# Reading an antibody interface on a (2Fe-2S)-binding protein

An arginine in one of the target's loops meets both chains of an antibody, with histidines and tryptophans nearby. The target is a (2Fe-2S)-binding protein from Terriglobia, possibly a single domain of it, and the binder is an antibody Fv.

Target sequence: MPLVKVGSRSELPPGAMAGVTAGGSTLVLCHANGEVHALEGVCPHREGPLAHGALHGNWIVCPWHAWEFDCVTGANDYNPEIRLKKYAVTIQDDDIFVDLS

Starting design: VH: QVQLQQSGAELVKPGASVKLSCKASGYTFTDSLFQWVKQRPGQGLEWIGEIFPGDSKINYNQKFKGKATLTVDTSSSTAYMQLSSLTSEDSAVYYCANWVVYTLYWGQGTTLTVSS VL: DVVMTQTPLSLPVSLGDQASISCRSSQSLLEGGSPNLVHWYLQKPGQSPKLLIYKVSKRASGVPDRFSGSGSGTDFTLKISRVEAEDLGVYFCSQISKTPDTFGGGTKLEIK

In silico complex, binder last:
């Protein structure tokens, strides 16, 4: 599967999130605990854009109705069987790449 | 300090239209979903609908389609609700509200009185 | 539409009493894989509603720990362990699991 450049690490400091569209998919990037994670960027509740929300610790907080997702696992805080798809991240120098498989 | 400042009380005649406003401050306007809620005197609350300023996506309570029209103006950080073809059943206090992280903030309410 | 039926409609108490307010949905809020998204609010006279409990059981910022929420599916409860004068007013529940969002009819907490 092709890797797609989605951003730069220097523009995503610890505790930051960013939204990106890659390969027709909406993603959210988050930087927690020294690691960058890439997840499905749309809340399954009513399609709220997760990148417009907040990152509190590992928790992505949806800006629409405050649903929360662990950026490490993708799991919802209330029902862990509700889960955002995660994408593999590769960092080369300052570049962030995502495997869209 | 997140604040939602609503427009002042309105006294209007049946059949008219009115446009209520809700000005937001203390957070990024395009990052939060605005909700509108109706409260008639001595009664419960009714959800009218919601609008996201980031892309202007709107969800209406079907009961209020045709009655309420939700819009936003990002340049003034203001959400609007127009109510049309007013009747006495539209006399109520109208609230705007939005989530910022873990808190649901409410405006002060706008009292609308529809009277002959 | 999901109907949220709140009981009691009026709850007279003495200060220091425990209070319990029930909210029942007309259909399970778990149906279709939705989590329970029930919130509780207090509206004091002349004021807008204020969030107390969100997502069934989580206290909003600044809400005392004498407030607690519980429930699942169709039955939800707000409890106040020791009522204080500042707790008087009208309590509402809401659900946002199913569209449209709907509110309970309210419970007035008042002094005996």
């Amino acid at each position: 599967m092709p890797l797609v450049k989605v951003g730069s690490r220097s523009e995503l400091p610890p505790g930051a999130m960013a939204g990106v569209t890659a390969g027709g998919s909406t993603l959210v990037l988050c930087h927690a605990n020294g690691e960058v994670h890439a997840l499905e960027g749309v809340c399954p509740h009513r399609e709220g854009p997760l990148a417009h929300g907040a990152l509190h610790g590992n928790w992505i907080v949806c800006p629409w109705h405050a649903w929360e997702f662990d950026c490490v696992t993708g799991a919802n805080d209330y029902n862990p069987e509700i889960r955002l798809k995660k994408y593999a991240v590769t960092i080369q120098d300052d570049d962030i790449f995502v495997d869209l498989s | 300090q997140v604040q939602l400042q609503q427009s002042g009380a309105e006294l209007v005649k049946p059949g008219a239209s009115v446009k209520l406003s809700c000005k937001a401050s203390g957070y990024t306007f395009t990052d939060s979903l605005f909700q509108w809620v109706k409260q008639r005197p001595g009664q419960g609350l009714e959800w009218i609908g919601e609008i996201f300023p980031g892309d202007s996506k709107i969800n209406y309570n079907q009961k209020f389609k045709g009655k309420a029209t939700l819009t936003v103006d990002t340049s003034s950080s203001t959400a609007y609700m127009q109510l049309s073809s007013l009747t006495s059943e539209d006399s109520a206090v109208y609230y705007c509200a939005n989530w910022v992280v873990y808190t649901l903030y409410w405006g002060q309410g706008t009292t609308l009185t529809v009277s002959s | 539409d999901v109907v949220m039926t709140q009981t009691p409609l009026s709850l007279p108490v003495s200060l220091g009493d425990q209070a319990s307010i029930s909210c029942r949905s007309s259909q399970s809020l778990l149906e279709g894989g939705s989590p329970n998204l029930v919130h509780w609010y207090l509206q004091k006279p002349g004021q807008s509603p204020k969030l107390l409990i969100y997502k069934v059981s989580k206290r909003a910022s600044g809400v005392p720990d004498r407030f607690s929420g519980s429930g699942s599916g169709t039955d939800f409860t707000l409890k106040i362990s020791r009522v204080e004068a500042e707790d008087l007013g009208v309590y509402f529940c809401s659900q946002i699991s199913k569209t449209p969002d709907t509110f309970g009819g309210g419970t007035k907490l008042e002094i005996k």

Nothing here is assayed: all structures and effects on binding are model predictions. Numbering runs sequentially along each chain, without a standard antibody scheme.

At the start, that arginine, target Arg46, forms salt bridges with heavy Glu50 and light Asp101. The heavy loops also cover target His52, Trp64 and His65. Light CDR-L1 lies against target Trp67 and Tyr78, while CDR-L2 lysines pair with target Glu68 and Asp77.

## Heavy aspartate 31 to lysine and leucine 33 to isoleucine

With these CDR-H1 mutations, predicted binding is essentially unaffected. Heavy Lys31 only grazes target His52, which the aspartate hydrogen-bonds, and heavy Ile33 keeps target Trp64 but loses His65. New packing on target Arg46 may compensate. The starting design stays.

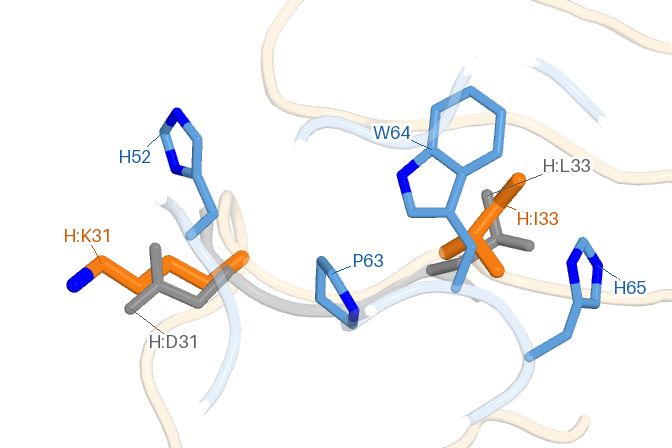
Heavy leucine 33 to isoleucine and aspartate 31 to lysine near target His52, Trp64 and His65, with old side chains gray, new ones orange and target residues blue. The close-ups each come from a single predicted structure, whose polar contacts are dashed; the text counts only contacts that most of the models share.

## Light leucine 37 to phenylalanine

In silico, this variant's affinity is on par with the starting design. The CDR-L1 leucine rests on target Trp67, and the ring also reaches Tyr78. The extra aromatic contact brings no evident benefit and is not kept.

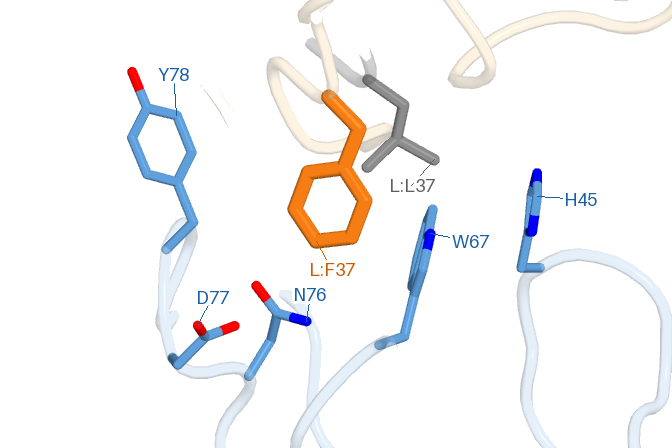
Light leucine 37 to phenylalanine beside target Trp67 and Tyr78.

## Light asparagine 36 to tyrosine

Grafting in this tyrosine leaves the predicted grip about the same. The asparagine hydrogen-bonds to target Tyr78 and lies against it, whereas the tyrosine hardly reaches it. Those contacts appear dispensable, but the starting design stands.

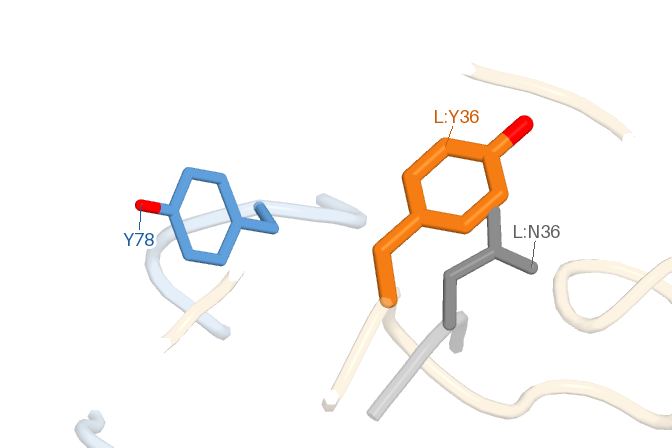
Light asparagine 36 to tyrosine beside target Tyr78.

## Heavy threonine 30 to histidine and tryptophan 99 to glutamine

For this pair, modelled binding hardly moves. Heavy position 30 loses its backbone hydrogen bond to target His52, and Gln99 in CDR-H3 gives up the tryptophan's packing on target His65 and Ala66. The contacts do not explain this tolerance. Neither mutation is kept.

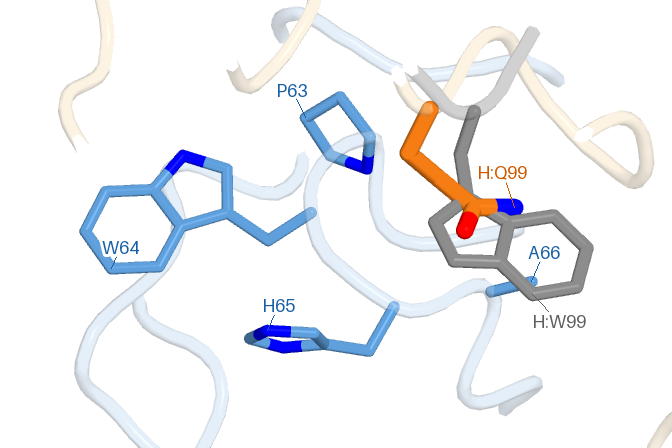
Heavy tryptophan 99 to glutamine near target Trp64, His65 and Ala66.

## Heavy aspartate 31 to glutamine, serine 32 to arginine and tyrosine 102 to leucine; light leucine 37 to serine

This candidate's computed affinity roughly matches the starting design, which stays. Heavy Gln31 loses the hydrogen bond to target His52, but heavy Arg32 bonds to that residue's backbone. Heavy Leu102 retains packing on target Val61 and Glu68 while losing His56 and the hydrogen bond to Glu68. Light Ser37 trades packing on target Trp67 for a hydrogen bond. Gains and losses may cancel.

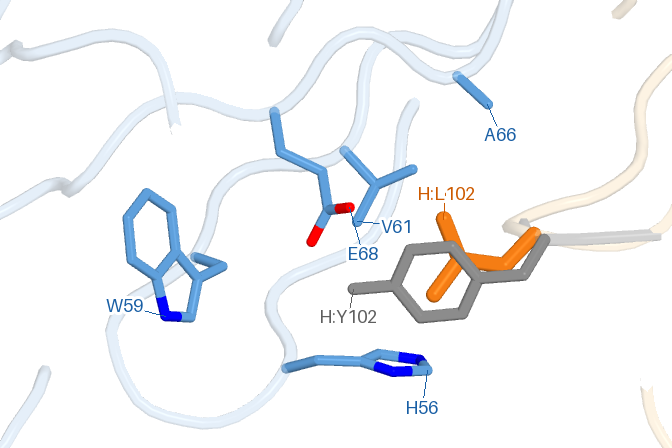
Heavy tyrosine 102 to leucine near target His56, Val61 and Glu68.

## Heavy phenylalanine 52 to tryptophan; light proline 100 to serine

Grafting in both mutations improves the predicted grip, and they are carried forward. In CDR-H2, the larger ring keeps target Pro49, His52 and Trp64 and adds Pro63. Prolines and aromatic rings offer surfaces well suited to an indole.

In CDR-L3, light Ser100 makes a backbone hydrogen bond to target Arg46 where proline has no stable contact, and light Ser97 gains backbone bonds to target His45 and Arg46. Releasing proline's constraint may let the loop settle, though either mutation could drive the gain.

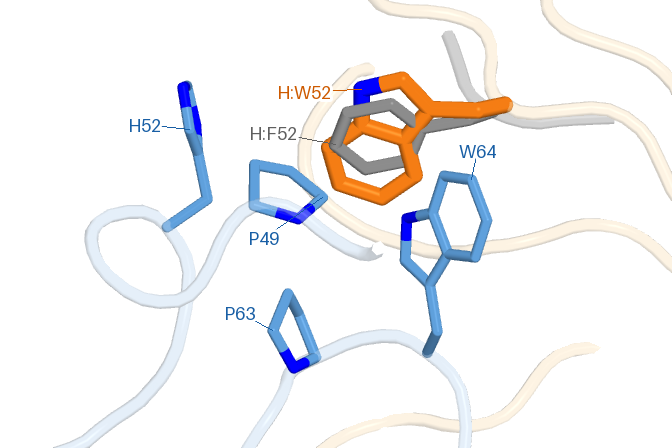
Heavy phenylalanine 52 to tryptophan among target Pro49, His52, Pro63 and Trp64.

## Heavy glutamate 50 to glutamine; light serine 97 to glutamine

With these glutamines, predicted binding suffers, and both are dropped. Heavy Gln50 still hydrogen-bonds to target His65 and Arg46, but a neutral amide cannot form the salt bridge. Light Gln97 preserves its backbone bonds, although light Ile96 loses one to target His45. The missing charge is the likelier cause.

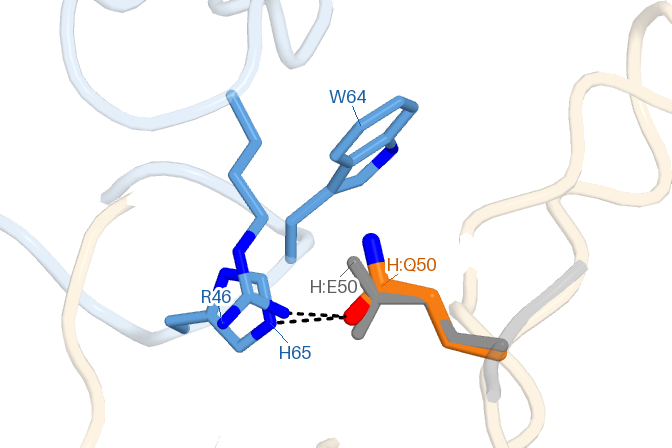
Heavy glutamate 50 to glutamine beside target Arg46 and His65.

## Heavy tryptophan 52 to valine; light asparagine 36 to methionine

In silico, affinity declines relative to the best design so far, so the pair is discarded. Heavy Val52 reaches only target Trp64, abandoning Pro49, His52 and Pro63. Light Met36 keeps target Tyr78 but loses the hydrogen bond that the asparagine now makes to Asp77. Since position 36 tolerates tyrosine, suspicion falls mainly on the lost ring.

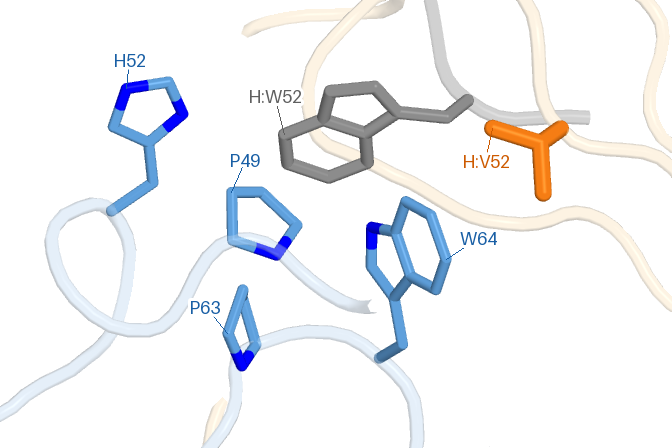
Heavy tryptophan 52 to valine near target Pro49, His52, Pro63 and Trp64.

## Heavy aspartate 31 to tyrosine and tryptophan 52 to tyrosine; light serine 97 to leucine and aspartate 101 to asparagine

Adding this set leaves the modelled grip about level, and it is not adopted. Heavy Tyr52 covers target Pro49 and Trp64 and hydrogen-bonds to His52, which heavy Tyr31 also leans on. Light Leu97 retains the backbone bonds, and light Asn101 replaces the salt bridge to target Arg46 with a hydrogen bond. In this company, another aromatic and a neutral amide seem adequate.

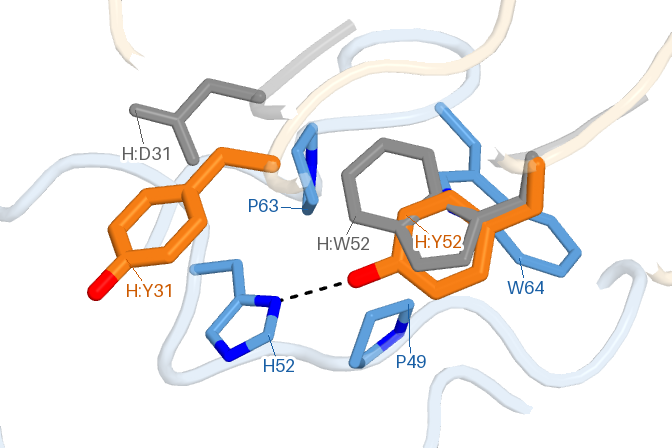
Heavy tryptophan 52 to tyrosine and aspartate 31 to tyrosine near target Pro49, His52 and Trp64.

## Light glycine 33 to alanine and serine 100 to asparagine

As for this pair, predicted binding is little changed, and neither is kept. Light Ala33 loses only glancing contact with target Trp67 and Ile82. Light Asn100 preserves the backbone bond to target Arg46, suggesting that another small polar residue can serve.

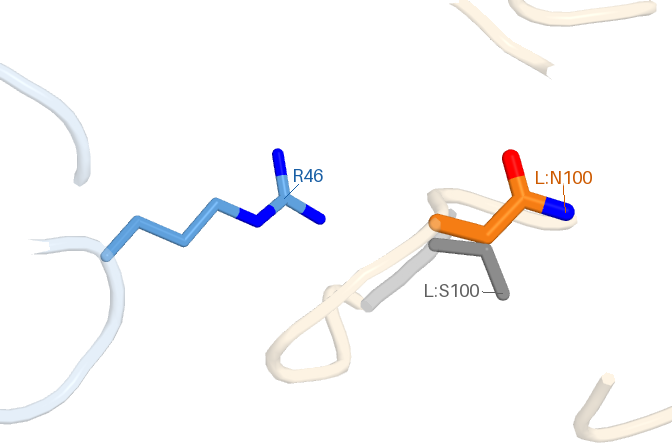
Light serine 100 to asparagine beside target Arg46.

## Light leucine 30 to aspartate, lysine 55 to arginine, serine 100 to leucine and aspartate 101 to glutamate

Computed affinity falls far below the best design so far, and the set is dropped. Light Arg55 reproduces the lysine's bonds to target Ala66, Glu68 and Asp77, but light Asp30 loses the packing on target Tyr78. Light Leu100 and Glu101 scarcely reach target Arg46, forfeiting the backbone bond and salt bridge, and nearby contacts with target His45 disappear. CDR-L3 may fit poorly with these larger side chains, although no single mutation can be blamed.

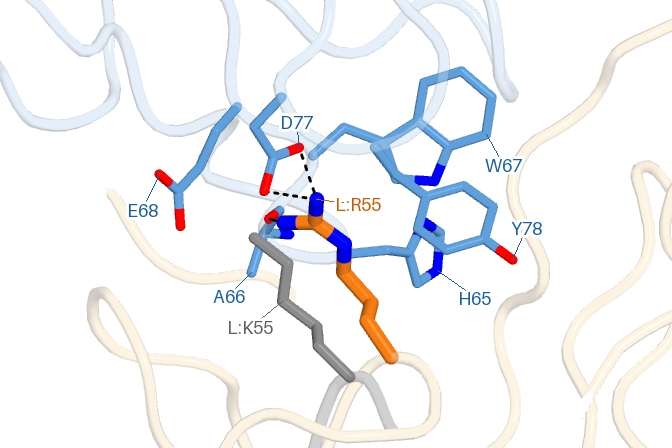
Light lysine 55 to arginine near target Ala66, Glu68 and Asp77.

## Light proline 35 to leucine

Grafting this leucine onto the best design so far tightens the predicted grip, and it is carried forward. Both residues contact target Trp67, Tyr78 and Ile82, while light Leu37 newly reaches target His65. Leucine may fill this hydrophobic patch better or let CDR-L1 adjust; the contacts alone do not decide.

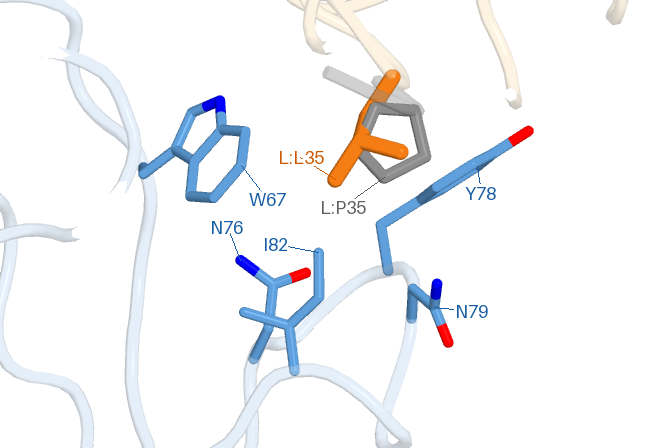
Light proline 35 to leucine among target Trp67, Tyr78 and Ile82.

## Heavy glutamate 50 to asparagine

With asparagine here, modelled binding suffers, so glutamate stays. The shorter, neutral side chain loses the salt bridge to target Arg46 and the hydrogen bond to His65. Heavy Lys57 also loses its hold on target Glu47 and Trp64. This lone mutation, read alongside the glutamine candidate, suggests that the position needs charge and probably reach.

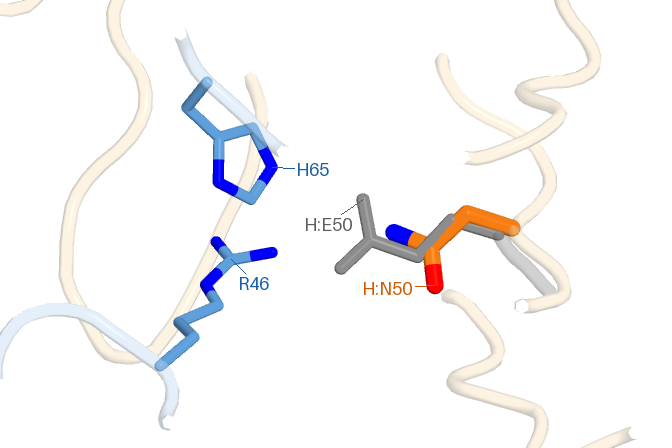
Heavy glutamate 50 to asparagine near target Arg46 and His65.

## Heavy aspartate 55 to asparagine; light serine 100 to proline

In silico, this variant's affinity declines, and it is set aside. Heavy position 55 has no lasting target contact either way, whereas restoring light Pro100 removes the backbone bond to target Arg46. That points to the proline, though an indirect effect of the lost charge remains possible, and heavy Trp52 also slips off target Pro63.

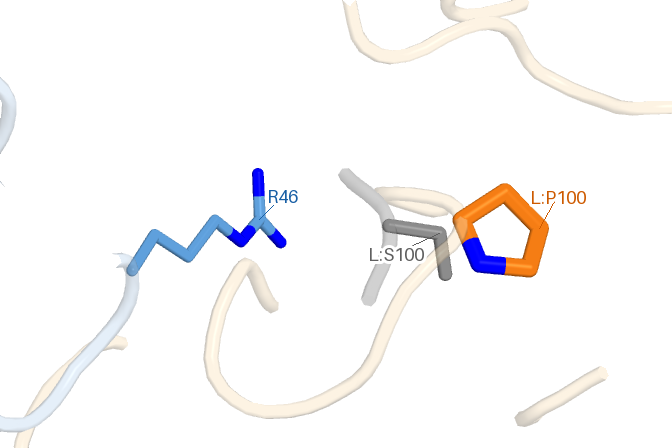
Light serine 100 to proline near target Arg46.

## Heavy valine 101 to leucine and tyrosine 102 to arginine; light asparagine 36 to threonine and leucine 37 to valine

Grafting in this group strengthens the predicted grip, and all are carried forward. Heavy Arg102 turns a hydrogen bond to target Glu68 into a salt bridge and still lies against His56. Heavy Leu101 moves from target Ala54 to Val61, which the tyrosine vacates. Light Thr36 leaves target Tyr78, and light Val37 keeps only target Trp67. Charge pairing plausibly helps, but the credit cannot be divided.

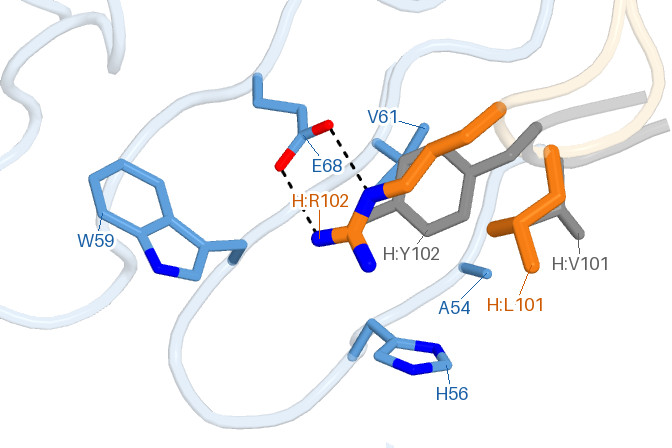
Heavy tyrosine 102 to arginine and valine 101 to leucine near target Ala54, His56, Val61 and Glu68.

## Light isoleucine 96 to methionine

With methionine here, predicted binding holds steady, and isoleucine stays. The backbone bond to target His45 and packing on His65 survive. Only the packing on His45 goes, apparently at little cost.

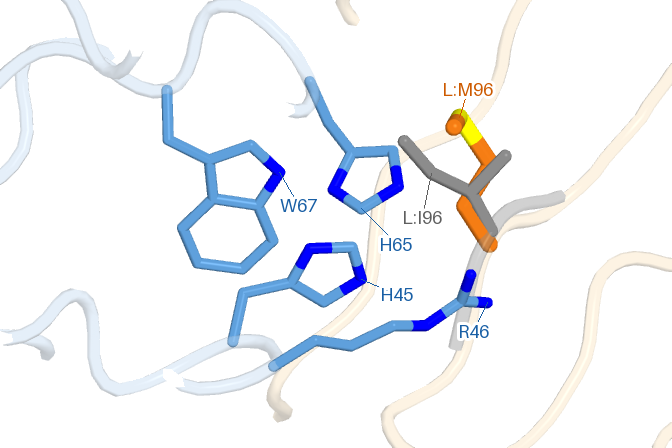
Light isoleucine 96 to methionine beside target His45 and His65.

## Heavy arginine 102 to tryptophan

This variant's computed affinity drops relative to the best design so far, so arginine stays. Tryptophan keeps target His56 and adds Val61, but offers Glu68 a hydrogen bond in place of the salt bridge. Here, charge seems more valuable than extra bulk.

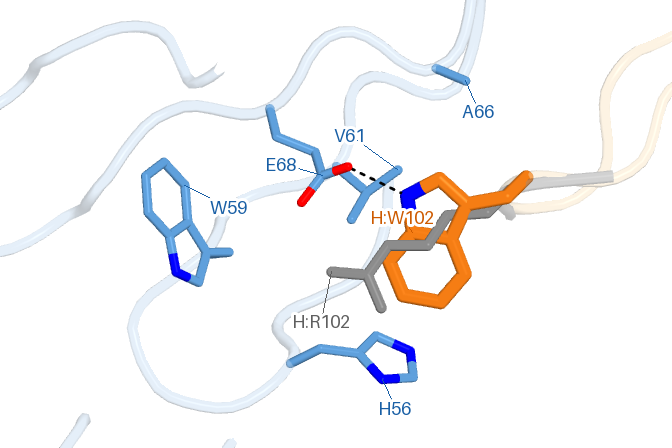
Heavy arginine 102 to tryptophan near target His56, Val61 and Glu68.

## What this target wants

The best design overall carries heavy Trp52, Leu101 and Arg102 with light Leu35, Thr36, Val37 and Ser100. It is predicted to bind far better than the start, with a confidently modelled interface.

Final design: VH: QVQLQQSGAELVKPGASVKLSCKASGYTFTDSLFQWVKQRPGQGLEWIGEIWPGDSKINYNQKFKGKATLTVDTSSSTAYMQLSSLTSEDSAVYYCANWVLRTLYWGQGTTLTVSS VL: DVVMTQTPLSLPVSLGDQASISCRSSQSLLEGGSLTVVHWYLQKPGQSPKLLIYKVSKRASGVPDRFSGSGSGTDFTLKISRVEAEDLGVYFCSQISKTSDTFGGGTKLEIK

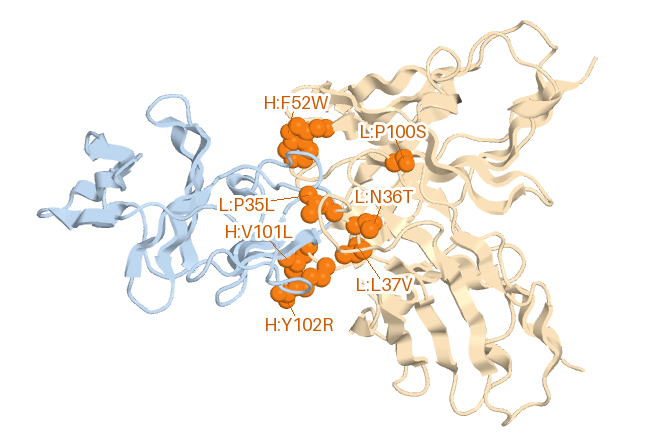
The final complex, with the target pale blue, the binder pale orange and side chains that differ from the start as orange spheres.

Around target Arg46, the predictions favor glutamate at heavy 50 and a CDR-L3 backbone able to hydrogen-bond. Light 100 suits serine or asparagine, and light 101 aspartate, with asparagine tolerated in one combination.

They also favor a large aromatic at heavy 52 over target Pro49, His52 and Trp64, and leucine at light 35, which ends up against target Ile82. The acidic patch of target Glu68 and Asp77 suits arginine at heavy 102, alongside the untouched light Lys58 and retained light Lys55. Heavy 31 and light 36 and 37 appear permissive.

The predictions argue against neutral amides at heavy 50 and tryptophan at heavy 102. Less certainly, because these mutations come with others, they disfavor a small side chain at heavy 52, proline or leucine at light 100, and glutamate at light 101.